Side-chain swaps in a nanobody against a Planctomycetota acylphosphatase

Target sequence: MSETHPQSECQRVVVFYAGTVQGVGFRATTKRIAKNHAVTGWVRNEDDGRVQLQTQGNTQAVDGFLGEIASTLAHRIETMTKQAAPVQQDESDFSIQRKLWMQKWSN

Starting nanobody: QVQLQESGGGLVQAGGSLRLSCAASGSISSLLAMGWYRQAPGKQRELVAVIFGGRTHYADSVKGRFTISRDNAKNTVYLQMDSLRPEDTAVYYCNAESRDELGDDYWGQGTQVTVSS

Backbone model:
């Protein structure tokens, strides 16, 4: 049987959300929603006021995840952009990440 | 919940000084880091200064002119702004990061700083 289909369907996306998206529970809500989907990745507040999401999994899982985010947080999201990105090795969970400058200081 | 209230903004001539304050109230033990961002008309918001633990960081454009400090007894973060320039004109926002990863960060409503030549 074919074992190549799951890896050929794995994708990673980079999504930016703009709107009233920081300080409103967006990251926590996204992490909660991620529990319902077979995805990994992270969500982070950006210094420019946007929220960045990176997530990967098979196409159905990623599309379902993004769809539930959109329906749950529609009243907060003014614009959304999505771009493909290379799949990350060894990513096993979905997390909330700190802003980039905090990550640099934690190391 | 945490509320952040900025004060100290205003109009000042170039070369002058202002001191911004950001008072935190509510569940303040949950705060990890505090800082200042600014947004000039038609520009994206940008980081100005942050204080995290005992460390501080400044944007290159303000380094040597601005000083961030924290008074833990008053739960207040200050931004001392010296040698102000017209390009420092912006709305300045206080921000606090939650210690709880499931919590969100917090933003104040902003205080206007206008530097006239």
């Amino acid at each position: 049987m074919s074992e190549t289909h799951p890896q050929s369907e794995c994708q990673r996306v980079v999504v930016f959300y703009a709107g009233t998206v920081q300080g409103v529970g967006f990251r926590a809500t996204t992490k909660r929603i991620a529990k319902n989907h077979a995805v990994t990745g992270w969500v982070r507040n950006e210094d420019d006021g946007r929220v960045q999401l990176q997530t990967q999994g098979n196409t159905q899982a990623v599309d379902g995840f993004l769809g539930e985010i959109a329906s749950t947080l529609a009243h907060r999201i003014e614009t959304m952009t999505k771009q493909a990105a290379p799949v990350q090795q060894d990513e096993s969970d979905f997390s909330i990440q700190r802003k980039l400058w905090m990550q640099k200081w934690s190391n | 919940q945490v509320q952040l209230q900025e004060s100290g903004g205003g109009l000042v001539q170039a070369g002058g000084s202002l001191r911004l304050s950001c008072a935190a109230s509510g569940s303040i033990s949950s705060l990890l880091a505090m800082g200042w961002y600014r947004q000039a008309p038609g520009k994206q918001r940008e980081l100005v200064a942050v204080i995290f633990g005992g460390r501080t960081h400044y944007a290159d454009s303000v380094k040597g002119r601005f000083t961030i400090s924290r008074d833990n007894a008053k739960n207040t973060v200050y931004l001392q702004m010296d040698s102000l320039r017209p390009e420092d004109t912006a709305v300045y926002y206080c921000n606090a990061e939650s210690r709880d990863e499931l919590g969100d960060d917090y933003w104040g409503q902003g205080t206007q700083v206008t530097v006239s030549s």

The site on the acylphosphatase includes a loop from Val21 to Gly25, the helix after it with Arg27 and Lys31, and a strand and loop from Asn45 to Arg50. It also takes in Arg98, Lys99 and a helix bearing Trp101, Met102 and Trp105. The nanobody, or binder, meets this surface with its three CDR loops and part of its framework. Numbering is sequential along each chain, not by an antibody scheme, and every swap is in the binder. All structures and outcomes here are computed, with no assay behind them. The starting nanobody is the current lead.

The first design swaps leucine 102 to tyrosine and aspartate 105 to isoleucine, both in CDR3. Per the model, binding moves sharply downward. Binder Leu102 only grazes the target, but binder Asp105 hydrogen bonds to target Asn45 and forms a salt bridge with target Lys99. Isoleucine can do neither, which may be the trouble, though the swaps cannot be separated and the model finds no reliable placement for this variant.

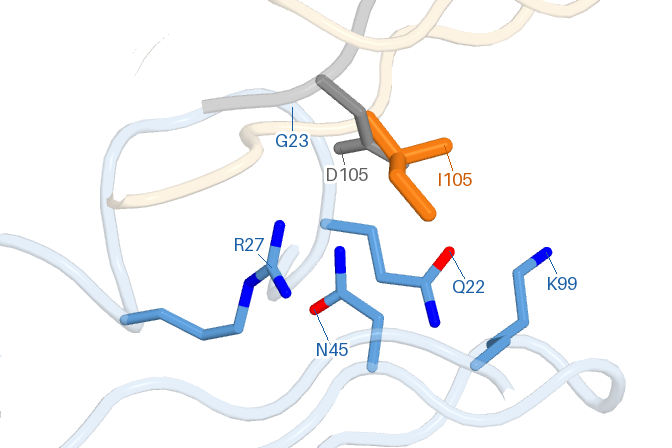
Aspartate 105 to isoleucine near target Asn45 and Lys99, with the old side chain gray, the new one orange and target residues blue. These views use one predicted model apiece and draw its polar contacts as dashes; only those that persist from model to model count as bonds in the text.

The next design takes glutamate 101 to isoleucine and aspartate 105 to histidine. The predicted association seems to deteriorate badly. Binder Glu101 only brushes target Ile96 and Arg98. Histidine at 105 can hydrogen bond, but offers no negative charge to target Lys99. The pair removes two CDR3 acids that face a basic surface, a plausible cause, but the modelled complex is too uncertain to show new contacts.

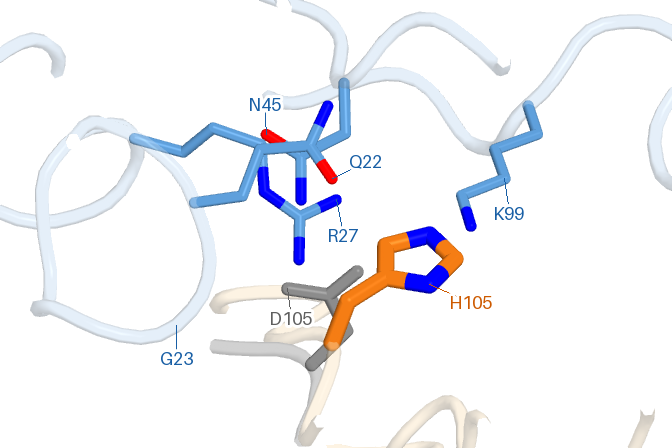
Aspartate 105 to histidine, laid onto the earlier design's pose, near target Arg27, Asn45 and Lys99.

Glycine 103 to tyrosine comes next, alone. This variant gains predicted affinity and becomes the current lead. Both the old and the new residue make only glancing contact with target Arg27, so direct contact does not explain the gain. Next door, binder Asp104 adds a hydrogen bond to the backbone of target Phe26, and framework Leu47 now rests against target Asp47. Replacing a flexible glycine may steady CDR3.

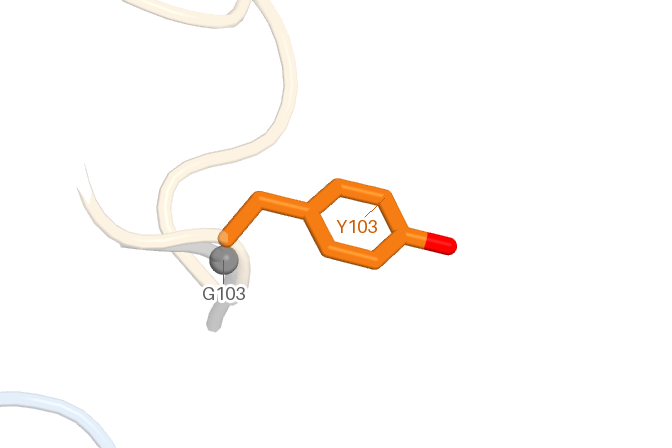
Glycine 103 to tyrosine, with no target residue close enough to be drawn.

On that lead, aspartate 105 goes to glutamate. Our model suggests that the swap hinders recognition of the target. Glutamate keeps the hydrogen bond to target Asn45 and the salt bridge with target Lys99, but loses the aspartate's bond to the backbone of target Gly23. Binder Asp104 also lets go of target Asn45 and the Phe26 backbone. The charge is unchanged, so the extra methylene probably disturbs a close fit shared by the neighboring acids.

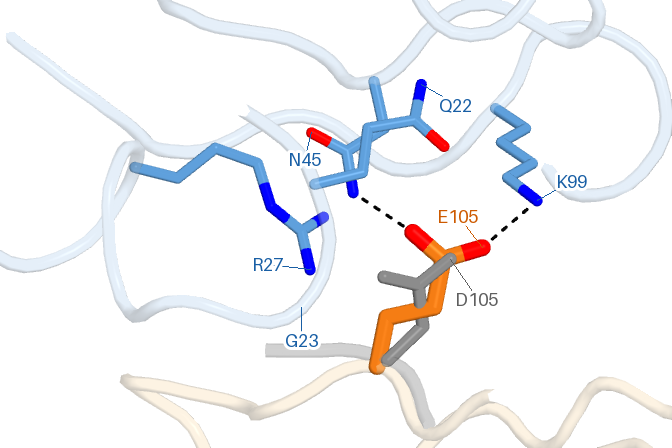
Aspartate 105 to glutamate near target Gly23, Asn45 and Lys99.

Another design pairs phenylalanine 52 to leucine in CDR2 with arginine 99 to phenylalanine in CDR3. It is expected to bind about as avidly as the current lead, which stays in place. Binder Phe52 lies against target Trp101, Met102 and Trp105, while the smaller leucine reaches only Trp105. Binder position 99 holds target Arg98 through its backbone, and that bond survives. Either both swaps are tolerated or their effects cancel.

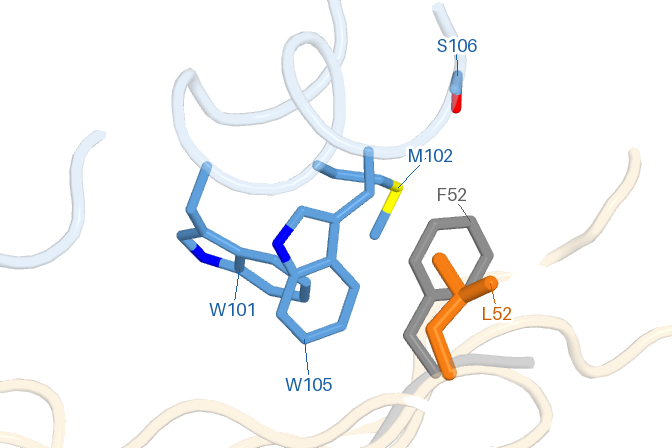
Phenylalanine 52 to leucine near target Trp101, Met102 and Trp105.

Next, tyrosine 103 returns to glycine while aspartate 105 goes to glutamate. Modelled binding falls far below that of the current lead. The glycine makes a backbone hydrogen bond to target Arg27, and the glutamate retains target Asn45 and Lys99, but binder Asp104 loses its bonds to the backbone of target Gly23 and Val24. The drop exceeds that for glutamate alone, supporting the idea that binder Tyr103 helps position the loop.

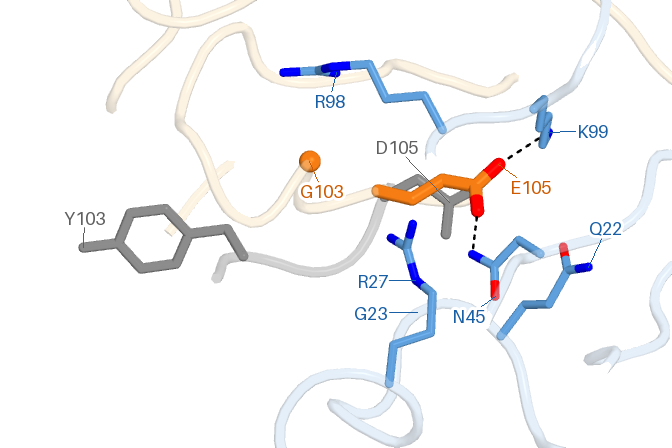
Tyrosine 103 to glycine and aspartate 105 to glutamate, with target Gly23, Arg27, Asn45 and Lys99.

In CDR1, a design swaps leucine 32 to tyrosine. The association seems to weaken in the model. The leucine just skims target Arg98 and Met102, and the tyrosine presses against both, but binder Phe52 loses its contact with that methionine. The larger ring may gain its place at a neighbor's expense.

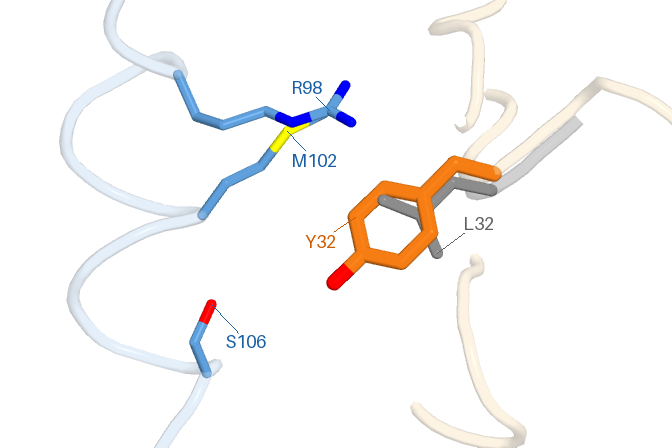
Leucine 32 to tyrosine near target Arg98 and Met102.

Alanine 33 to isoleucine in CDR1 comes together with leucine 102 to isoleucine. The variant loses much of its predicted affinity. Binder Ile33 sits against target Met102, which the alanine hardly reaches, while binder Ile102 gives up a faint contact with target Ala28. Framework Tyr37 and Arg45 come away from target Asp47 and Asp48, and binder Arg99 ends up near the like charge of target Arg98. Added bulk at 33 may shift the whole binder, though neither swap is tested alone.

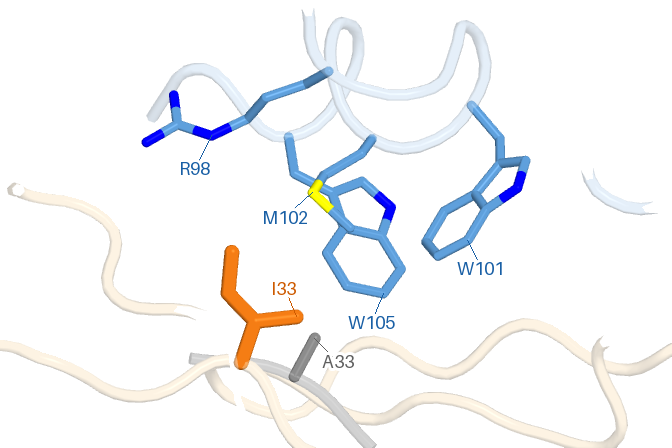
Alanine 33 to isoleucine near target Trp101 and Met102.

Within CDR3, serine 98 goes to glutamate and leucine 102 to phenylalanine. Our model suggests that the pair greatly hinders recognition. The phenylalanine makes firmer contact with target Ala28, but the glutamate loses the serine's backbone hydrogen bond to target Arg98. Binder Asp104 and Asp105 also lose bonds to the backbone of target Phe26 and Gly23, respectively. The loop appears to be displaced, and an extra acid near a target arginine does not rescue it.

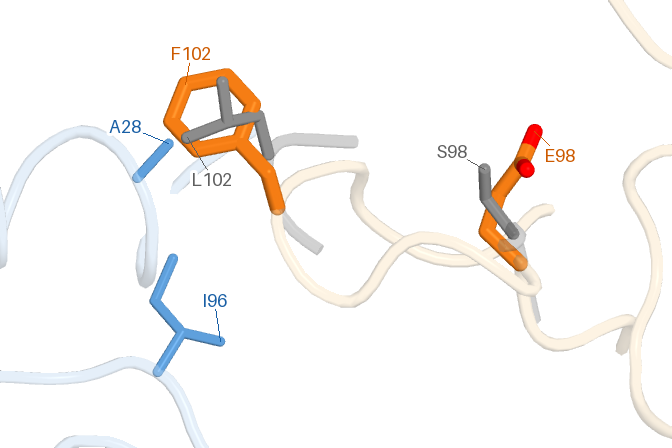
Serine 98 to glutamate and leucine 102 to phenylalanine, with target Ala28 and Ile96.

The following design swaps asparagine 95 to serine and serine 98 to histidine, again in CDR3. It should bind more avidly, by the model's estimate, and it becomes the current lead with both swaps added to Tyr103. Binder Ser95 drops a marginal contact with target Lys99, and binder His98 keeps the backbone bond to target Arg98. Elsewhere, binder Ala33 settles against target Trp101 and binder Asp105 gains a salt bridge with target Arg27, while a few contacts go, including binder Phe52 with target Trp101. The benefit looks indirect and cannot be assigned to either swap.

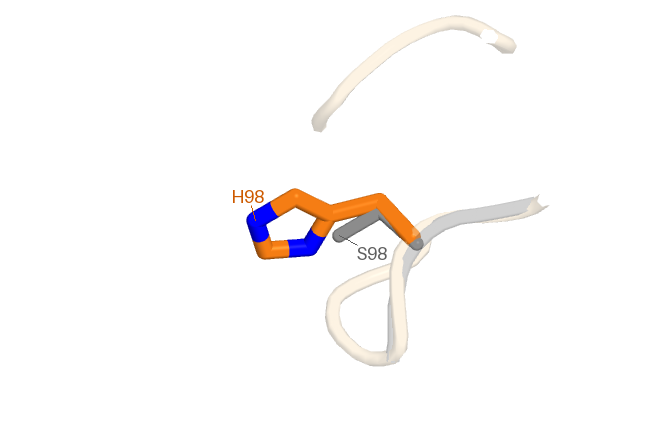
Serine 98 to histidine, with no target residue close enough to be drawn.

Valine 50 to phenylalanine follows, in CDR2. Per the model, binding moves downward. The valine touches both target Trp101 and Trp105, while the phenylalanine keeps only Trp101. Binder Leu32 and Phe52 lose target Met102, and binder Ala33 loses target Trp101. Despite some new contacts nearby, the ring seems too large for a spot that valine already fills.

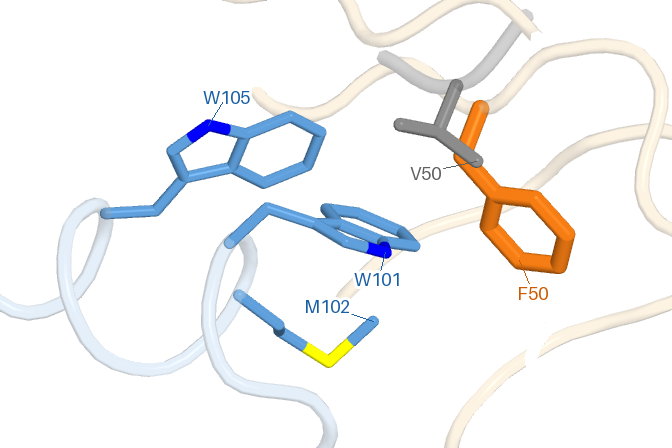
Valine 50 to phenylalanine near target Trp101, Met102 and Trp105.

With glutamate 97 to leucine in CDR3, the computed association seems to deteriorate. The glutamate forms a salt bridge with target Arg98. Leucine trades this for nonpolar contact with target Met102, and binder Ala33 slips off target Trp101. The charge pair is probably worth more here than the added packing.

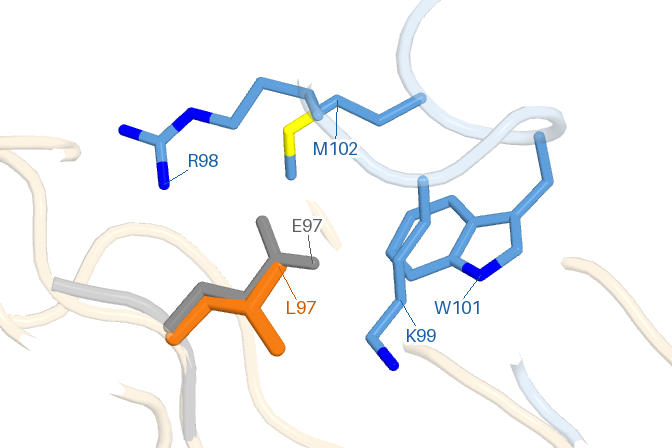
Glutamate 97 to leucine near target Arg98 and Met102.

Two CDR3 acids change next, aspartate 100 to asparagine and aspartate 104 to glutamate. This variant loses affinity in the prediction. Binder position 100 is at the fringe of target Arg98 either way. Binder Asp104 hydrogen bonds to target Asn45 and the backbone of target Gly23, Val24 and Gly25, and pairs with target Arg27. Glutamate keeps much of this but misses Val24 and Asn45, and binder Asp105 loses target Arg27 and Asn45. The longer side chain likely fits less well, although the lost charge at 100 could contribute.

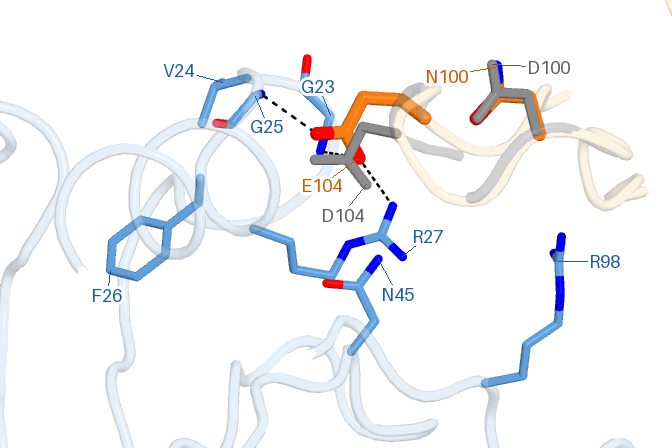
Aspartate 100 to asparagine and aspartate 104 to glutamate, with target Gly23 to Arg27, Asn45 and Arg98.

A further design takes isoleucine 51 to tyrosine in CDR2 and aspartate 104 to tryptophan. Our model suggests that this severely hinders recognition, and it yields no dependable complex. Binder Ile51 scarcely meets target Trp105. At binder position 104, a bulky indole cannot accept hydrogen bonds from the target's backbone NH groups as a carboxylate does, nor balance target Arg27. That makes it the likelier cause, without clearing the tyrosine.

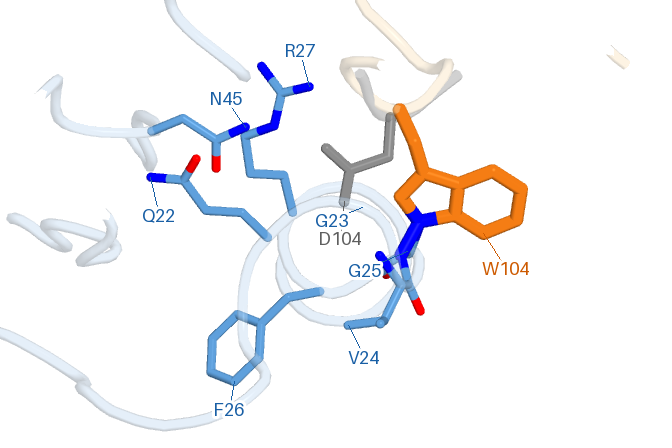
Aspartate 104 to tryptophan near target Gly23, Val24, Gly25, Arg27 and Asn45.

Histidine 98 then returns to serine as aspartate 105 goes to glutamate. The design is predicted to bind less avidly than the current lead. Binder position 98 keeps its backbone bond to target Arg98. The glutamate still reaches target Asn45, but pairs with target Lys99 in place of Arg27. This agrees with the earlier cost of glutamate alone, and leaves the histidine's own contribution unresolved.

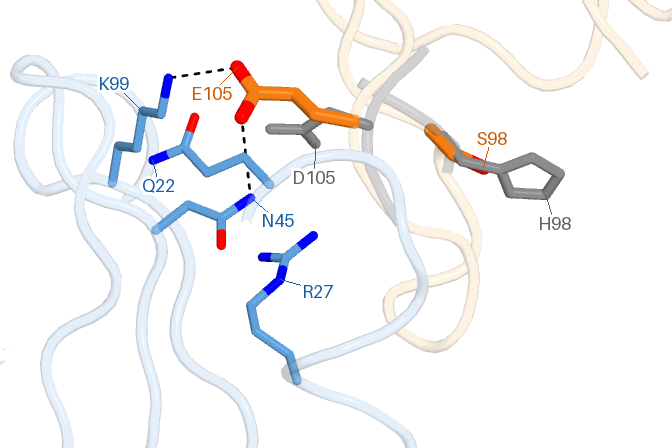
Histidine 98 to serine and aspartate 105 to glutamate, with target Arg27, Asn45 and Lys99.

Leucine 32 to glycine is combined with aspartate 104 to phenylalanine. Predicted binding moves steeply downward, and the model cannot settle on how the chains meet. Glycine removes the side chain that lies against target Met102, and phenylalanine removes the carboxylate held by the target's Gly23 to Gly25 loop. Either loss could matter, though the result echoes the other design with an aromatic residue at 104.

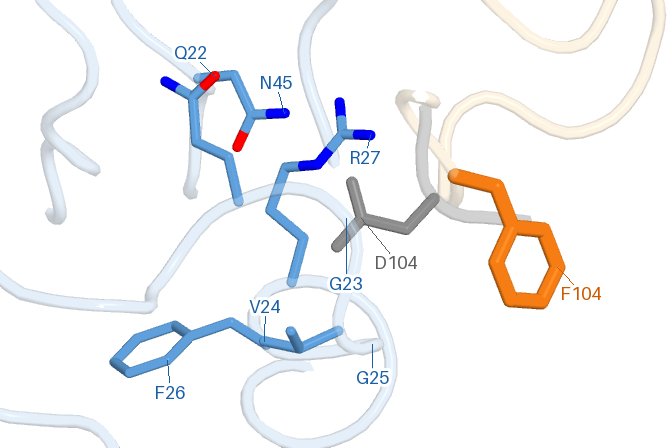
Aspartate 104 to phenylalanine near target Gly23, Val24, Gly25 and Arg27.

With alanine 33 to leucine in CDR1 and threonine 56 to asparagine in CDR2, the modelled association seems to deteriorate greatly. Binder position 56 stays at the margin of target Trp105. The leucine keeps the alanine's contact with target Trp101 and adds Met102, which binder Phe52 then loses. Both designs that enlarge position 33 fare poorly, suggesting limited room, though each carries a second swap.

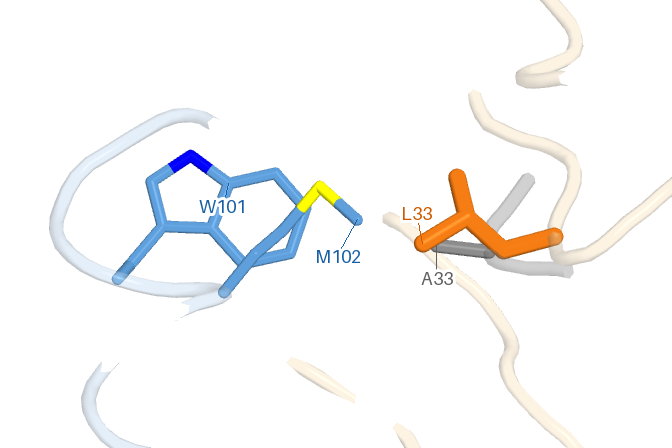
Alanine 33 to leucine near target Trp101 and Met102.

Glycine 53 to glutamate in CDR2 arrives with arginine 99 to serine in CDR3. The variant gains computed affinity and becomes the current lead, keeping both swaps. Binder position 53 has no lasting target contact before or after, and binder Ser99 preserves the backbone bond to target Arg98. Binder Glu101 gains a salt bridge with target Lys31, and binder Arg55 a hydrogen bond to the backbone of target Trp105. Both swaps make the binder more negative, which may suit this basic site. However, the earlier design that removed binder Arg99 only held level, and neither swap is isolated.

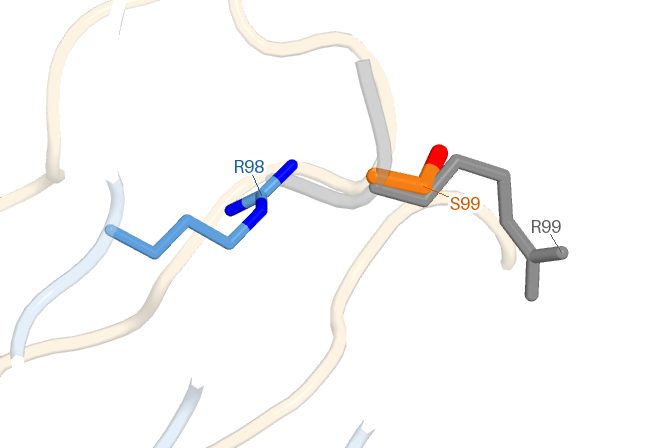
Arginine 99 to serine near target Arg98.

Another design swaps arginine 55 to proline in CDR2 and aspartate 105 to glutamine. It is expected to bind far less avidly than the current lead, and has no trustworthy modelled placement. Binder Arg55 lies along target Trp105 and hydrogen bonds to its backbone, a role proline cannot reproduce. Glutamine is longer than aspartate and lacks the charge to pair with target Arg27. Both ends of the interface are altered, so the cause remains open.

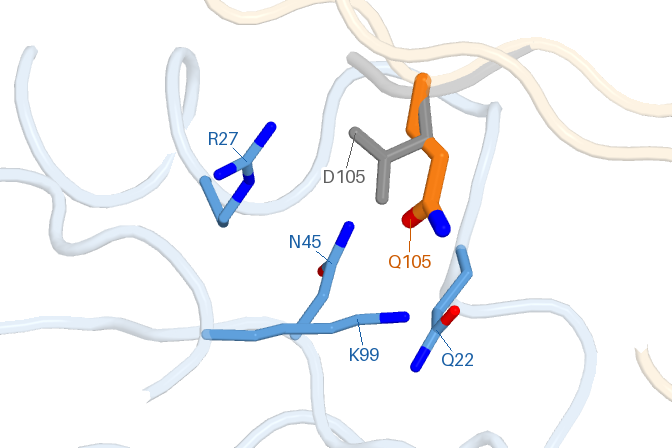
Aspartate 105 to glutamine, laid onto the earlier design's pose, near target Arg27, Asn45 and Lys99.

The best design overall carries glycine 53 to glutamate, asparagine 95 to serine, serine 98 to histidine, arginine 99 to serine and glycine 103 to tyrosine. It is predicted to bind far better than the starting nanobody, with a confidently modelled interface.

Final nanobody: QVQLQESGGGLVQAGGSLRLSCAASGSISSLLAMGWYRQAPGKQRELVAVIFEGRTHYADSVKGRFTISRDNAKNTVYLQMDSLRPEDTAVYYCSAEHSDELYDDYWGQGTQVTVSS

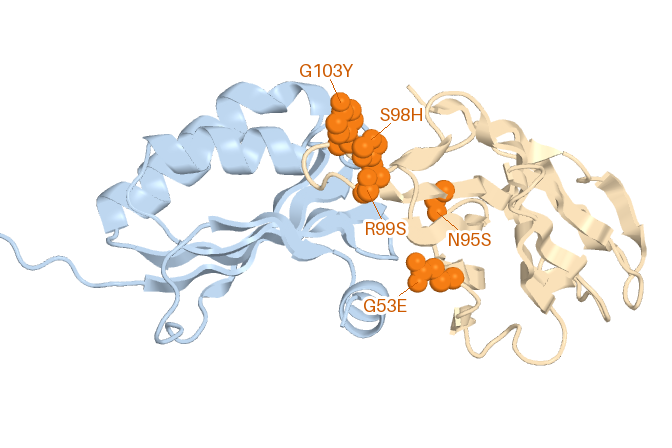
The whole final complex, with the target pale blue, the binder pale orange and the side chains that differ from the start as orange spheres.

Against this target, the predictions favor short acids at binder positions 104 and 105. Asp104 engages the target's Gly23 to Gly25 backbone, and both aspartates meet target Arg27 and Asn45. Every design replacing either one scores as a poorer predicted binder, even with glutamate, though only 105 is tested alone. The model also prefers binder Glu97 opposite target Arg98, which binder positions 98 and 99 hold through their backbones. Binder Glu101 with target Lys31, and framework Tyr37 with target Asp47 and Lys99, extend the polar surface.

Around target Trp101, Met102 and Trp105, the predictions favor modest nonpolar side chains at binder Leu32, Ala33 and Val50, with Phe52, Arg55 and His57 alongside. Aromatic rings at 32 or 50 are best avoided, as probably is extra bulk at 33. The favorable swaps lie where side chains make little direct contact, most clearly tyrosine for glycine at 103, and they seem to work by helping neighboring residues engage the target.